The target was a DUF2218 domain-containing protein from Kribbella: MAVVEALVETDRAARYVEQLSRHFGHMPGGMRLLAETPEELVIDLGGATWRIRAEDGGLALRVEADAERLDEVSAHVAERIEQIGRRDGLAVRWQPATD

The starting binder was a nanobody, numbered sequentially along its chain: QVQLQESGGGLVQAGGSLRLSCTTSGFTDKIVGMSWFRQAPGEEREFVGAILWYGDVTYYADSVKGRFTISRDNAKNTFYLQMNSLKTEDTAVYYCAARTVSRESGRNKRYWGQGTQVTVSS

Backbone model:
Amino acid sequence: MAVVEALVETDRAARYVEQLSRHFGHMPGGMRLLAETPEELVIDLGGATWRIRAEDGGLALRVEADAERLDEVSAHVAERIEQIGRRDGLAVRWQPATD
Amino acid sequence: QVQLQESGGGLVQAGGSLRLSCTTSGFTDKIVGMSWFRQAPGEEREFVGAILWYGDVTYYADSVKGRFTISRDNAKNTFYLQMNSLKTEDTAVYYCAARTVSRESGRNKRYWGQGTQVTVSS
């Protein structure tokens, strides 16, 4: 398993968590919400995990996948975030996991 | 037409170093990741390491961490694997791979090079 993280700067983090929650509630199979609070989503991506948490500085993203799939999963996550956040200029910059 | 071309393979003594290159051409879809795999005779293909486009993060299989380093040169459309402290168990055909996202459909695809042989002698 390999892990990447990002902090996507925004003052609208809670709004983006709500928006993403509604998108995943209507998505076709292959993606499942594993956990949902007003501040955090945990999403199953078919053997990979995407965690999204609203924090004071923005959206904290964490992606965990098999090493050979991390490029696929992280690209999917980054593209979705940047598309939804286009008006706010959201940009994902992955970093190695700190733990 | 899409092409990935590896180079830099060869024979090297254990403890030595070698640098592989992968040059990309003909891609019309966005490249979102580049990776190295290897396959020894009679074995399944094994992940070596990768670099992500959204932040230039590199990550590696446990068997090569601390010895191998991935980098890229966007100006030359070239992607590198620097291999240090080579061991006989690193002997394999090394393949580069590119992952794209289609502009039209959003589908991910992976493309493979033809491979370059690395042989580490004791």

The site combined an acidic, helical stretch of the target, from A67 to E82, with a loop around W94. The binder's CDR2 loop spanned both, its CDR3 loop set R99 and R110 against target D71, and its framework residues F37 and F47 covered target E68. All structures and binding effects described here were computed, not measured in a laboratory.

## Step 1: Y54R and E104I

When Y54R and E104I were introduced, the predicted verdict for binding was severe impairment. Binder Y54 had rested on target A75, A78 and E82, while binder E104 had no lasting contact. The variant could not be placed reliably, so its contacts offered no explanation. The starting design was kept.

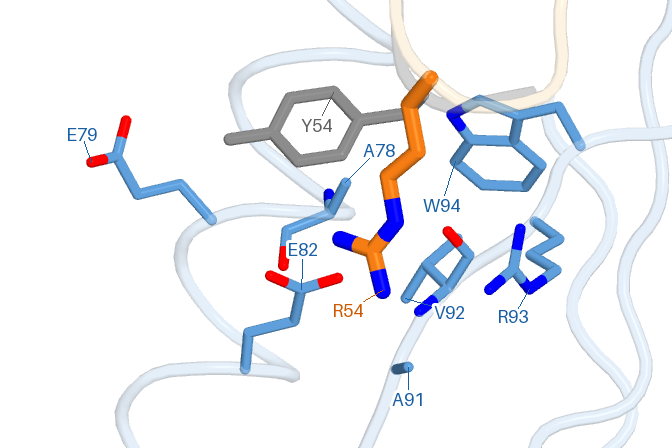
Y54R overlaid on the earlier pose near target E79, E82 and W94, with the old side chain gray, the new one orange and target residues blue. Only one of the repeated predictions is pictured each time, with dashes for its possible hydrogen bonds; the description keeps to bonds found in a majority of the models.

## Step 2: Y54R and N108T

Consider Y54R with N108T: the pair greatly helped predicted binding. Binder R54 kept the tyrosine's backbone hydrogen bond to target W94 and added salt bridges to E79 and E82. In CDR3, N108 had leaned on target E72, whereas T108 only grazed that area. A long, positive side chain beside glutamates was the likeliest source of the gain, although step 1 showed that it did not guarantee one. Both substitutions were carried forward.

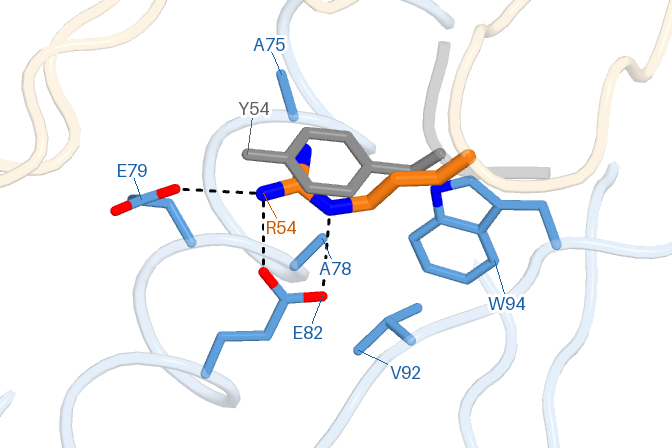
Y54R beside target A78, E79, E82 and W94.

## Step 3: V32I and L52I

The computed binding call for V32I and L52I was a large loss against the best design so far. Binder V32, in CDR1, had touched target A75, and binder L52 had lain against target D71 and W94. Both substitutions preserved hydrophobic character, yet no dependable pose emerged, leaving the loss unexplained. Neither was kept.

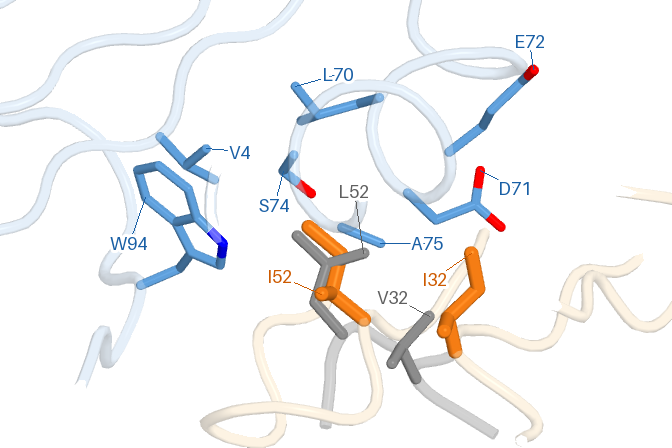
V32I and L52I near target D71, A75 and W94.

## Step 4: L52I and V101L

It seemed that L52I and V101L, placed in the best design so far, were highly unfavorable to predicted binding. Binder V101, in CDR3, had rested against target E79. Again the variant lacked a trustworthy pose and was dropped. L52I was common to this step and the previous one, but it had not been tested alone.

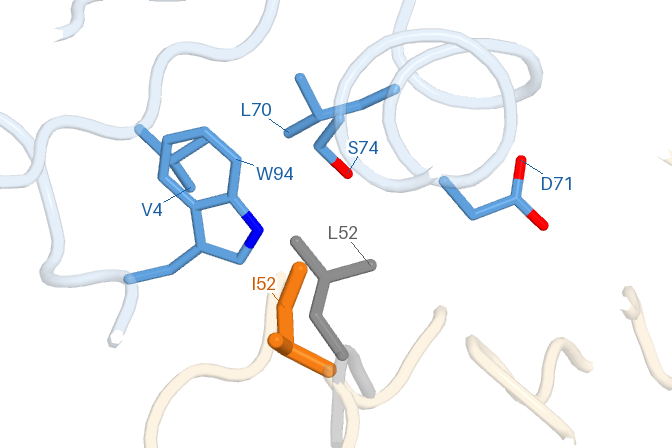
L52I overlaid on the earlier pose near target L70, D71 and W94.

## Step 5: S102T and R110Y

With S102T and R110Y introduced, the modelled verdict was essentially no change. Binder position 102 lost a marginal contact, and binder Y110 gave up the arginine's salt bridge to target D71 and hydrogen bond to the E68 backbone. Binder R99 may have compensated, since it took over that hydrogen bond and gained a salt bridge to target E72. The pair was not adopted.

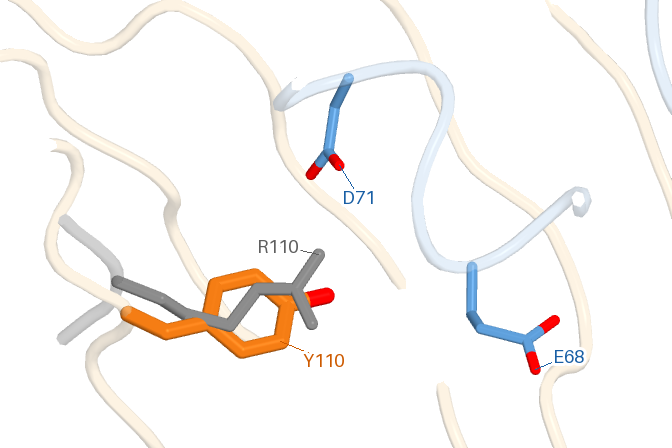
R110Y beside target E68 and D71.

## Step 6: V32I and E104I

Take V32I with E104I: together they badly hurt predicted binding. Binder V32 had met target A75, while binder E104 had only skimmed target R80 and Q83. No reliable pose remained to show what had changed. Each substitution had appeared in an earlier loss, so neither could be singled out, and both were discarded.

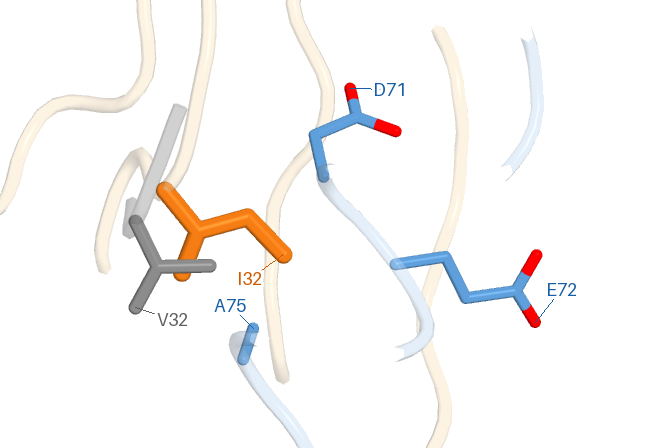
V32I near target D71, E72 and A75.

## Step 7: R54Y and G106S

The predicted call for R54Y and G106S was a large loss. Restoring tyrosine at binder position 54 preserved the backbone bond to target W94 but removed the salt bridges to E79 and E82. In CDR3, S106 lost the glycine's backbone hydrogen bond to target H76. The missing charge pairing was a plausible cause, though either change could have mattered. R54 and G106 stayed.

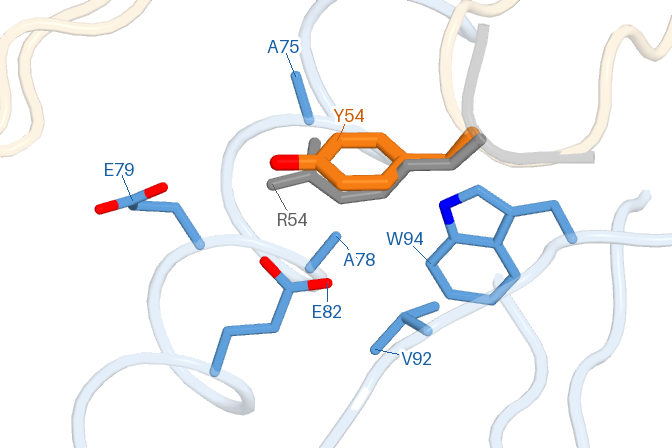
R54Y beside target E79, E82 and W94.

## Step 8: R103K and S105K

R103K and S105K appeared strongly unfavorable to computed binding. Binder R103 and S105 had made backbone hydrogen bonds with target Q83 and R80, respectively, and neither lysine retained them. Binder R103 had also sat near the like-charged target R86, but any relief of that repulsion seemed insufficient. The lysines may have unsettled this part of CDR3, and they were not kept.

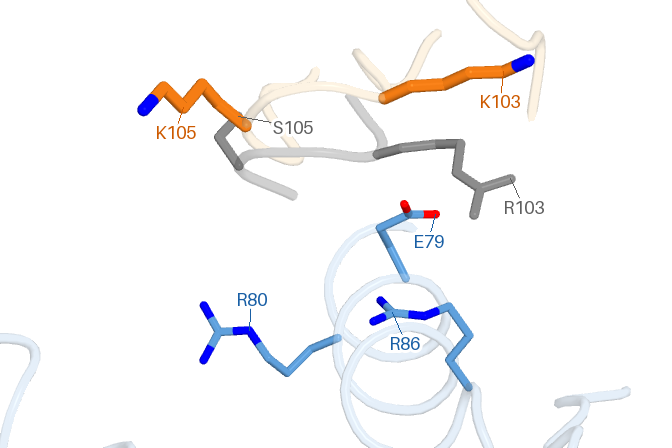
R103K and S105K near target E79, R80 and R86.

## Step 9: V101L and R107D

When V101L and R107D were introduced, the predicted verdict was improvement. Binder L101 lay against target E79 as valine had, and position 107 had no persistent contact before or after. Nearby, binder T108 gained a hydrogen bond to target E72 and settled against H76, while binder R54 and Y59 gave up some contact. The benefit may therefore have come indirectly, from a better-seated CDR3. Both substitutions joined the best design so far.

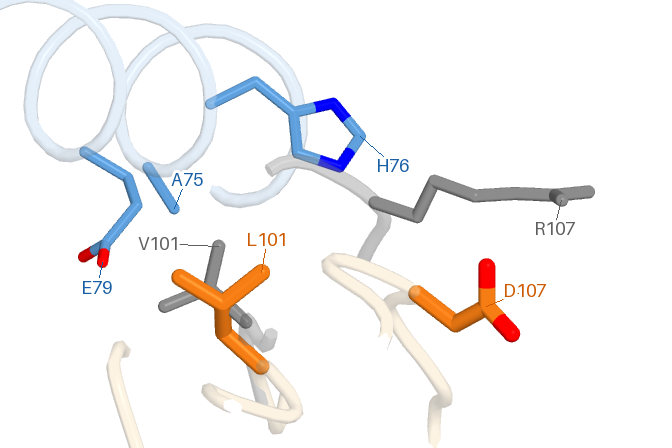
V101L and R107D with target A75, H76 and E79.

## Step 10: V32I and L52I

Now consider V32I and L52I in this updated design: they left predicted binding about the same. Binder I32 still met target A75, while binder I52 traded target W94 for L70. Elsewhere, binder R54 gained a hydrogen bond to the target's V92 backbone, and binder R110 lost its salt bridge. The contrast with step 3 suggested that tolerance for this pair depended on the surrounding sequence. It was not carried forward.

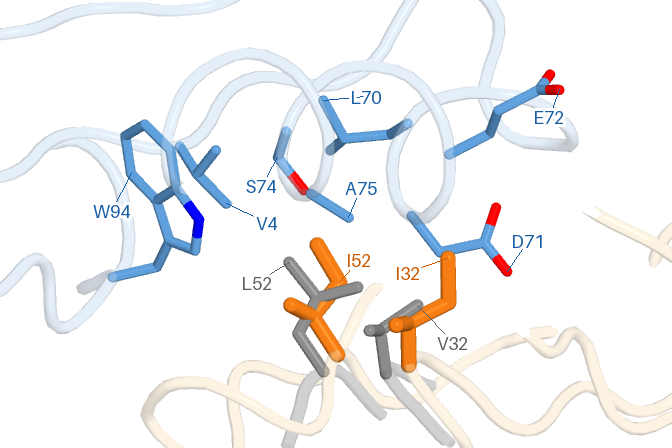
V32I and L52I near target L70, D71, A75 and W94.

## Step 11: L101R and R110V

The modelled call for L101R and R110V was a heavy loss. Binder L101 had contacted target E79, so arginine might have seemed a natural partner there. Valine at binder position 110, however, could not form the salt bridge to target D71. Without a credible pose the effects could not be separated, and the pair was dropped.

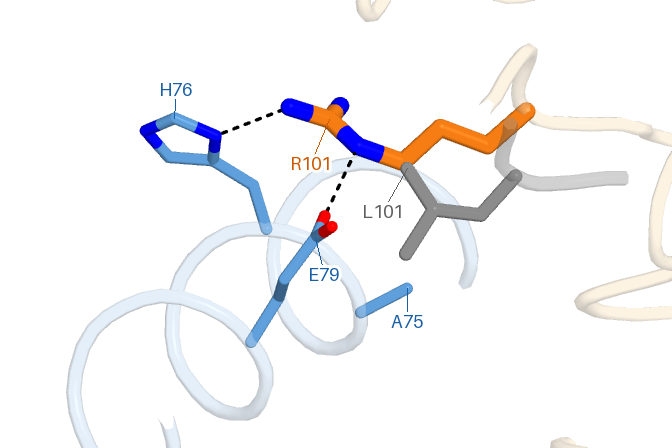
L101R near target A75, H76 and E79.

## Step 12: L52N and V57M

It seemed that L52N and V57M were very unfavorable to predicted binding. Binder L52 and V57 had both rested on target W94. The variant bound in a different pose, with N52 hydrogen-bonding to target E72 and M57 meeting target L45, V73 and H76. The original hydrophobic pair had probably helped hold CDR2 against the target loop, and it was retained.

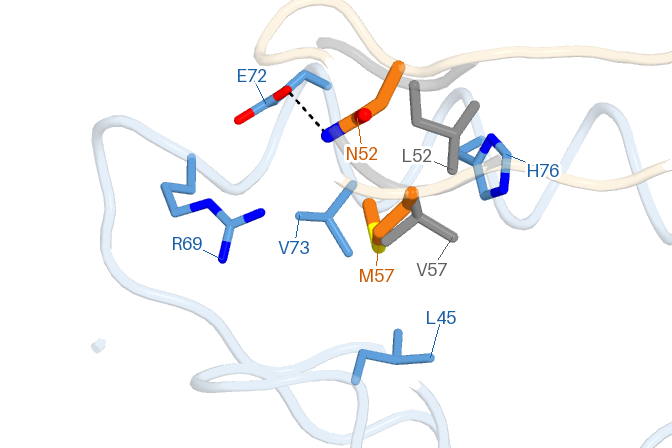
L52N and V57M near target L45, E72, V73 and H76, with the old binder overlaid on the new pose.

## Step 13: V57L and R99K

With V57L and R99K in place, the computed verdict was major impairment. Binder L57 still reached target Q95 and P96 but no longer W94, and binder R54 lost its backbone bond to that tryptophan. At binder position 99, the salt bridge moved from target D71 to E72. Keeping the chemical class evidently did not keep the geometry. Neither substitution was adopted.

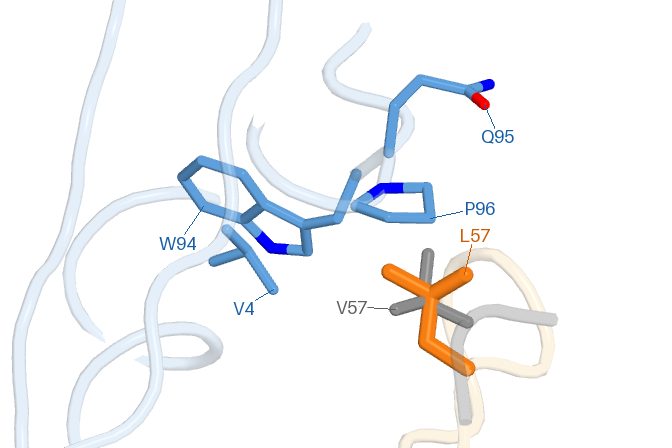
V57L beside target W94, Q95 and P96.

## Step 14: L52I and R54Y

Turn to L52I with R54Y: the combination sharply hurt predicted binding. Binder I52 kept the leucine's partners, while binder Y54 offered a hydrogen bond to target E79 in place of the salt bridges to E79 and E82. Alongside step 7, this suggested that a neutral side chain was a poor stand-in for arginine here. The best design so far stood.

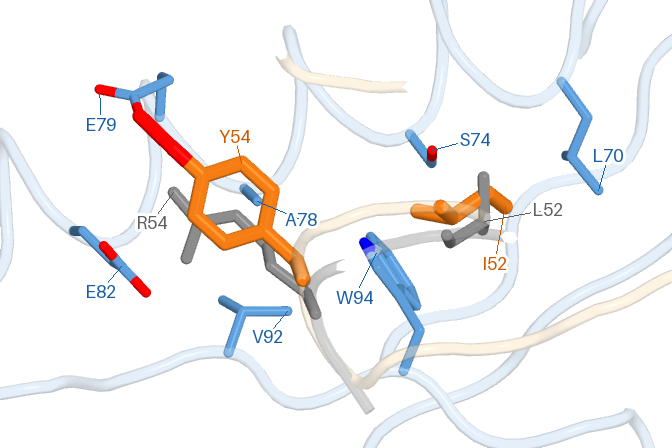
L52I and R54Y near target L70, E79, E82 and W94.

## Step 15: Y59N and R99K

The predicted call for Y59N and R99K was a steep loss. Binder Y59, in CDR2, had covered target A2, A67 and L70 and hydrogen-bonded to the D71 backbone, a surface the smaller asparagine hardly reached. Binder K99 again paired with target E72, and binder L52 and R54 lost their packing against target W94. Lost aromatic surface and the shifted salt bridge could each have contributed. The pair was discarded.

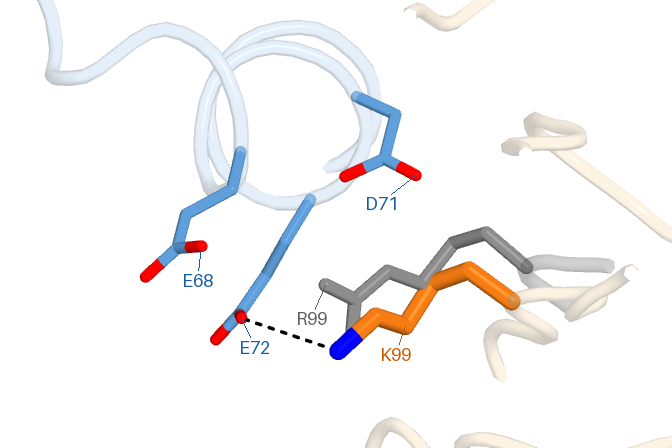
R99K beside target E68, D71 and E72.

## Step 16: L52H and G55A

L52H and G55A looked strongly unfavorable to modelled binding. Locally, contact grew: binder H52 added target V4 and L70 and a hydrogen bond to S74, while binder A55 pressed on target W94 and Q95. Yet binder R54 lost its salt bridges to target E79 and E82. The added bulk may have nudged CDR2 away from more valuable interactions. Neither substitution was kept.

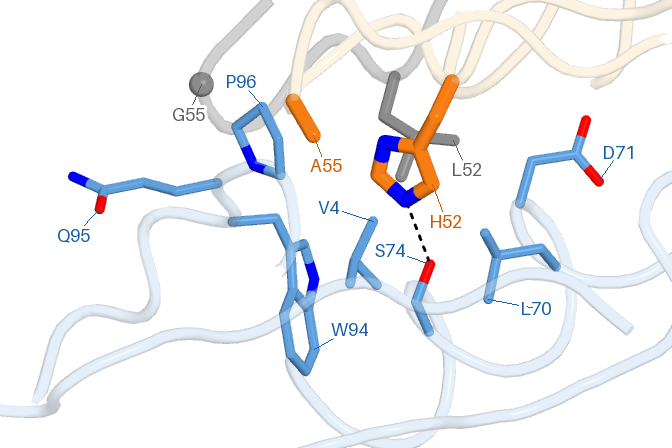
L52H and G55A near target V4, L70, S74, W94 and Q95.

## Step 17: R54D and R110Q

When R54D and R110Q were introduced, the predicted verdict was severe impairment. The binder's arginines had paired with target E79, E82 and D71, and without them no convincing pose was found. Aspartate would be expected to repel the glutamates, and neutral glutamine could not form a salt bridge. This pair was also dropped.

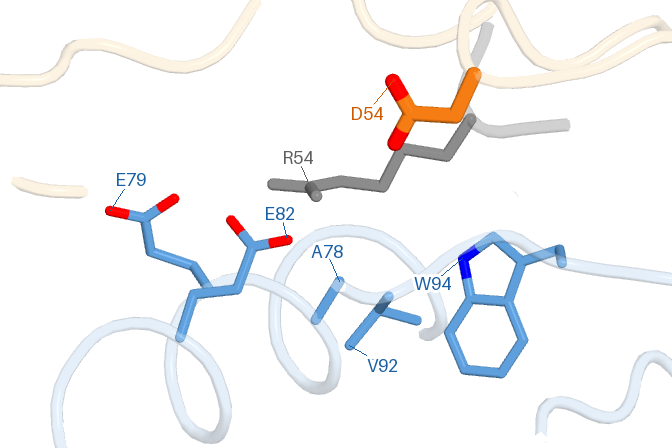
R54D overlaid on the earlier pose near target E79, E82 and W94.

## What the predictions favored

The best design overall came from step 9, carried Y54R, V101L, R107D and N108T, and was predicted to bind far better than the start: QVQLQESGGGLVQAGGSLRLSCTTSGFTDKIVGMSWFRQAPGEEREFVGAILWRGDVTYYADSVKGRFTISRDNAKNTFYLQMNSLKTEDTAVYYCAARTLSRESGDTKRYWGQGTQVTVSS

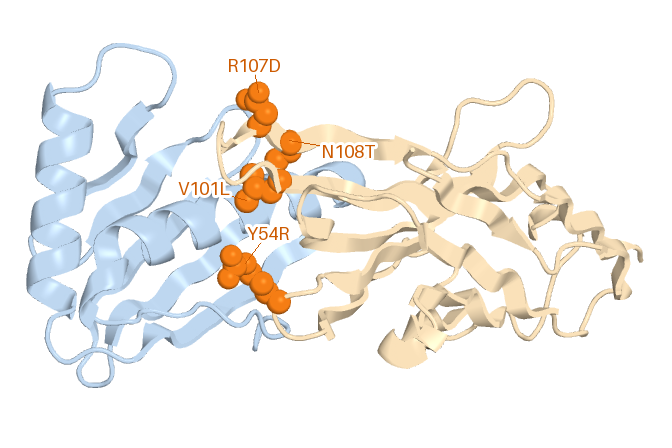
The final complex, with the target pale blue, the binder pale orange and the side chains changed from the start as orange spheres.

The predictions favored arginines aimed at the target's acidic side chains: binder R54 at target E79 and E82, and binder R99 at target D71. Binder R110 also paired with target D71, though a variant with tyrosine there was tolerated. Placement appeared to matter more than net charge, since R107D, which made no steady contact, was part of a gain.

Around those charges, the predictions favored a close hydrophobic fit, with binder L52 and V57 at target W94 and an aromatic Y59 over target A67 and L70. Binder V32, F37 and F47 extended the interface, although the phenylalanines were never varied. In CDR3, the favored design had an aliphatic residue at 101, glycine at 106 and a small hydrogen-bonding threonine at 108.

The predictions argued against a neutral or acidic residue at binder position 54, lysine at 99, a polar residue at 52, a larger one at 57, a small one at 59, and changes that disturbed CDR3's backbone hydrogen bonds. Because substitutions came in pairs, each of these preferences remained an inference.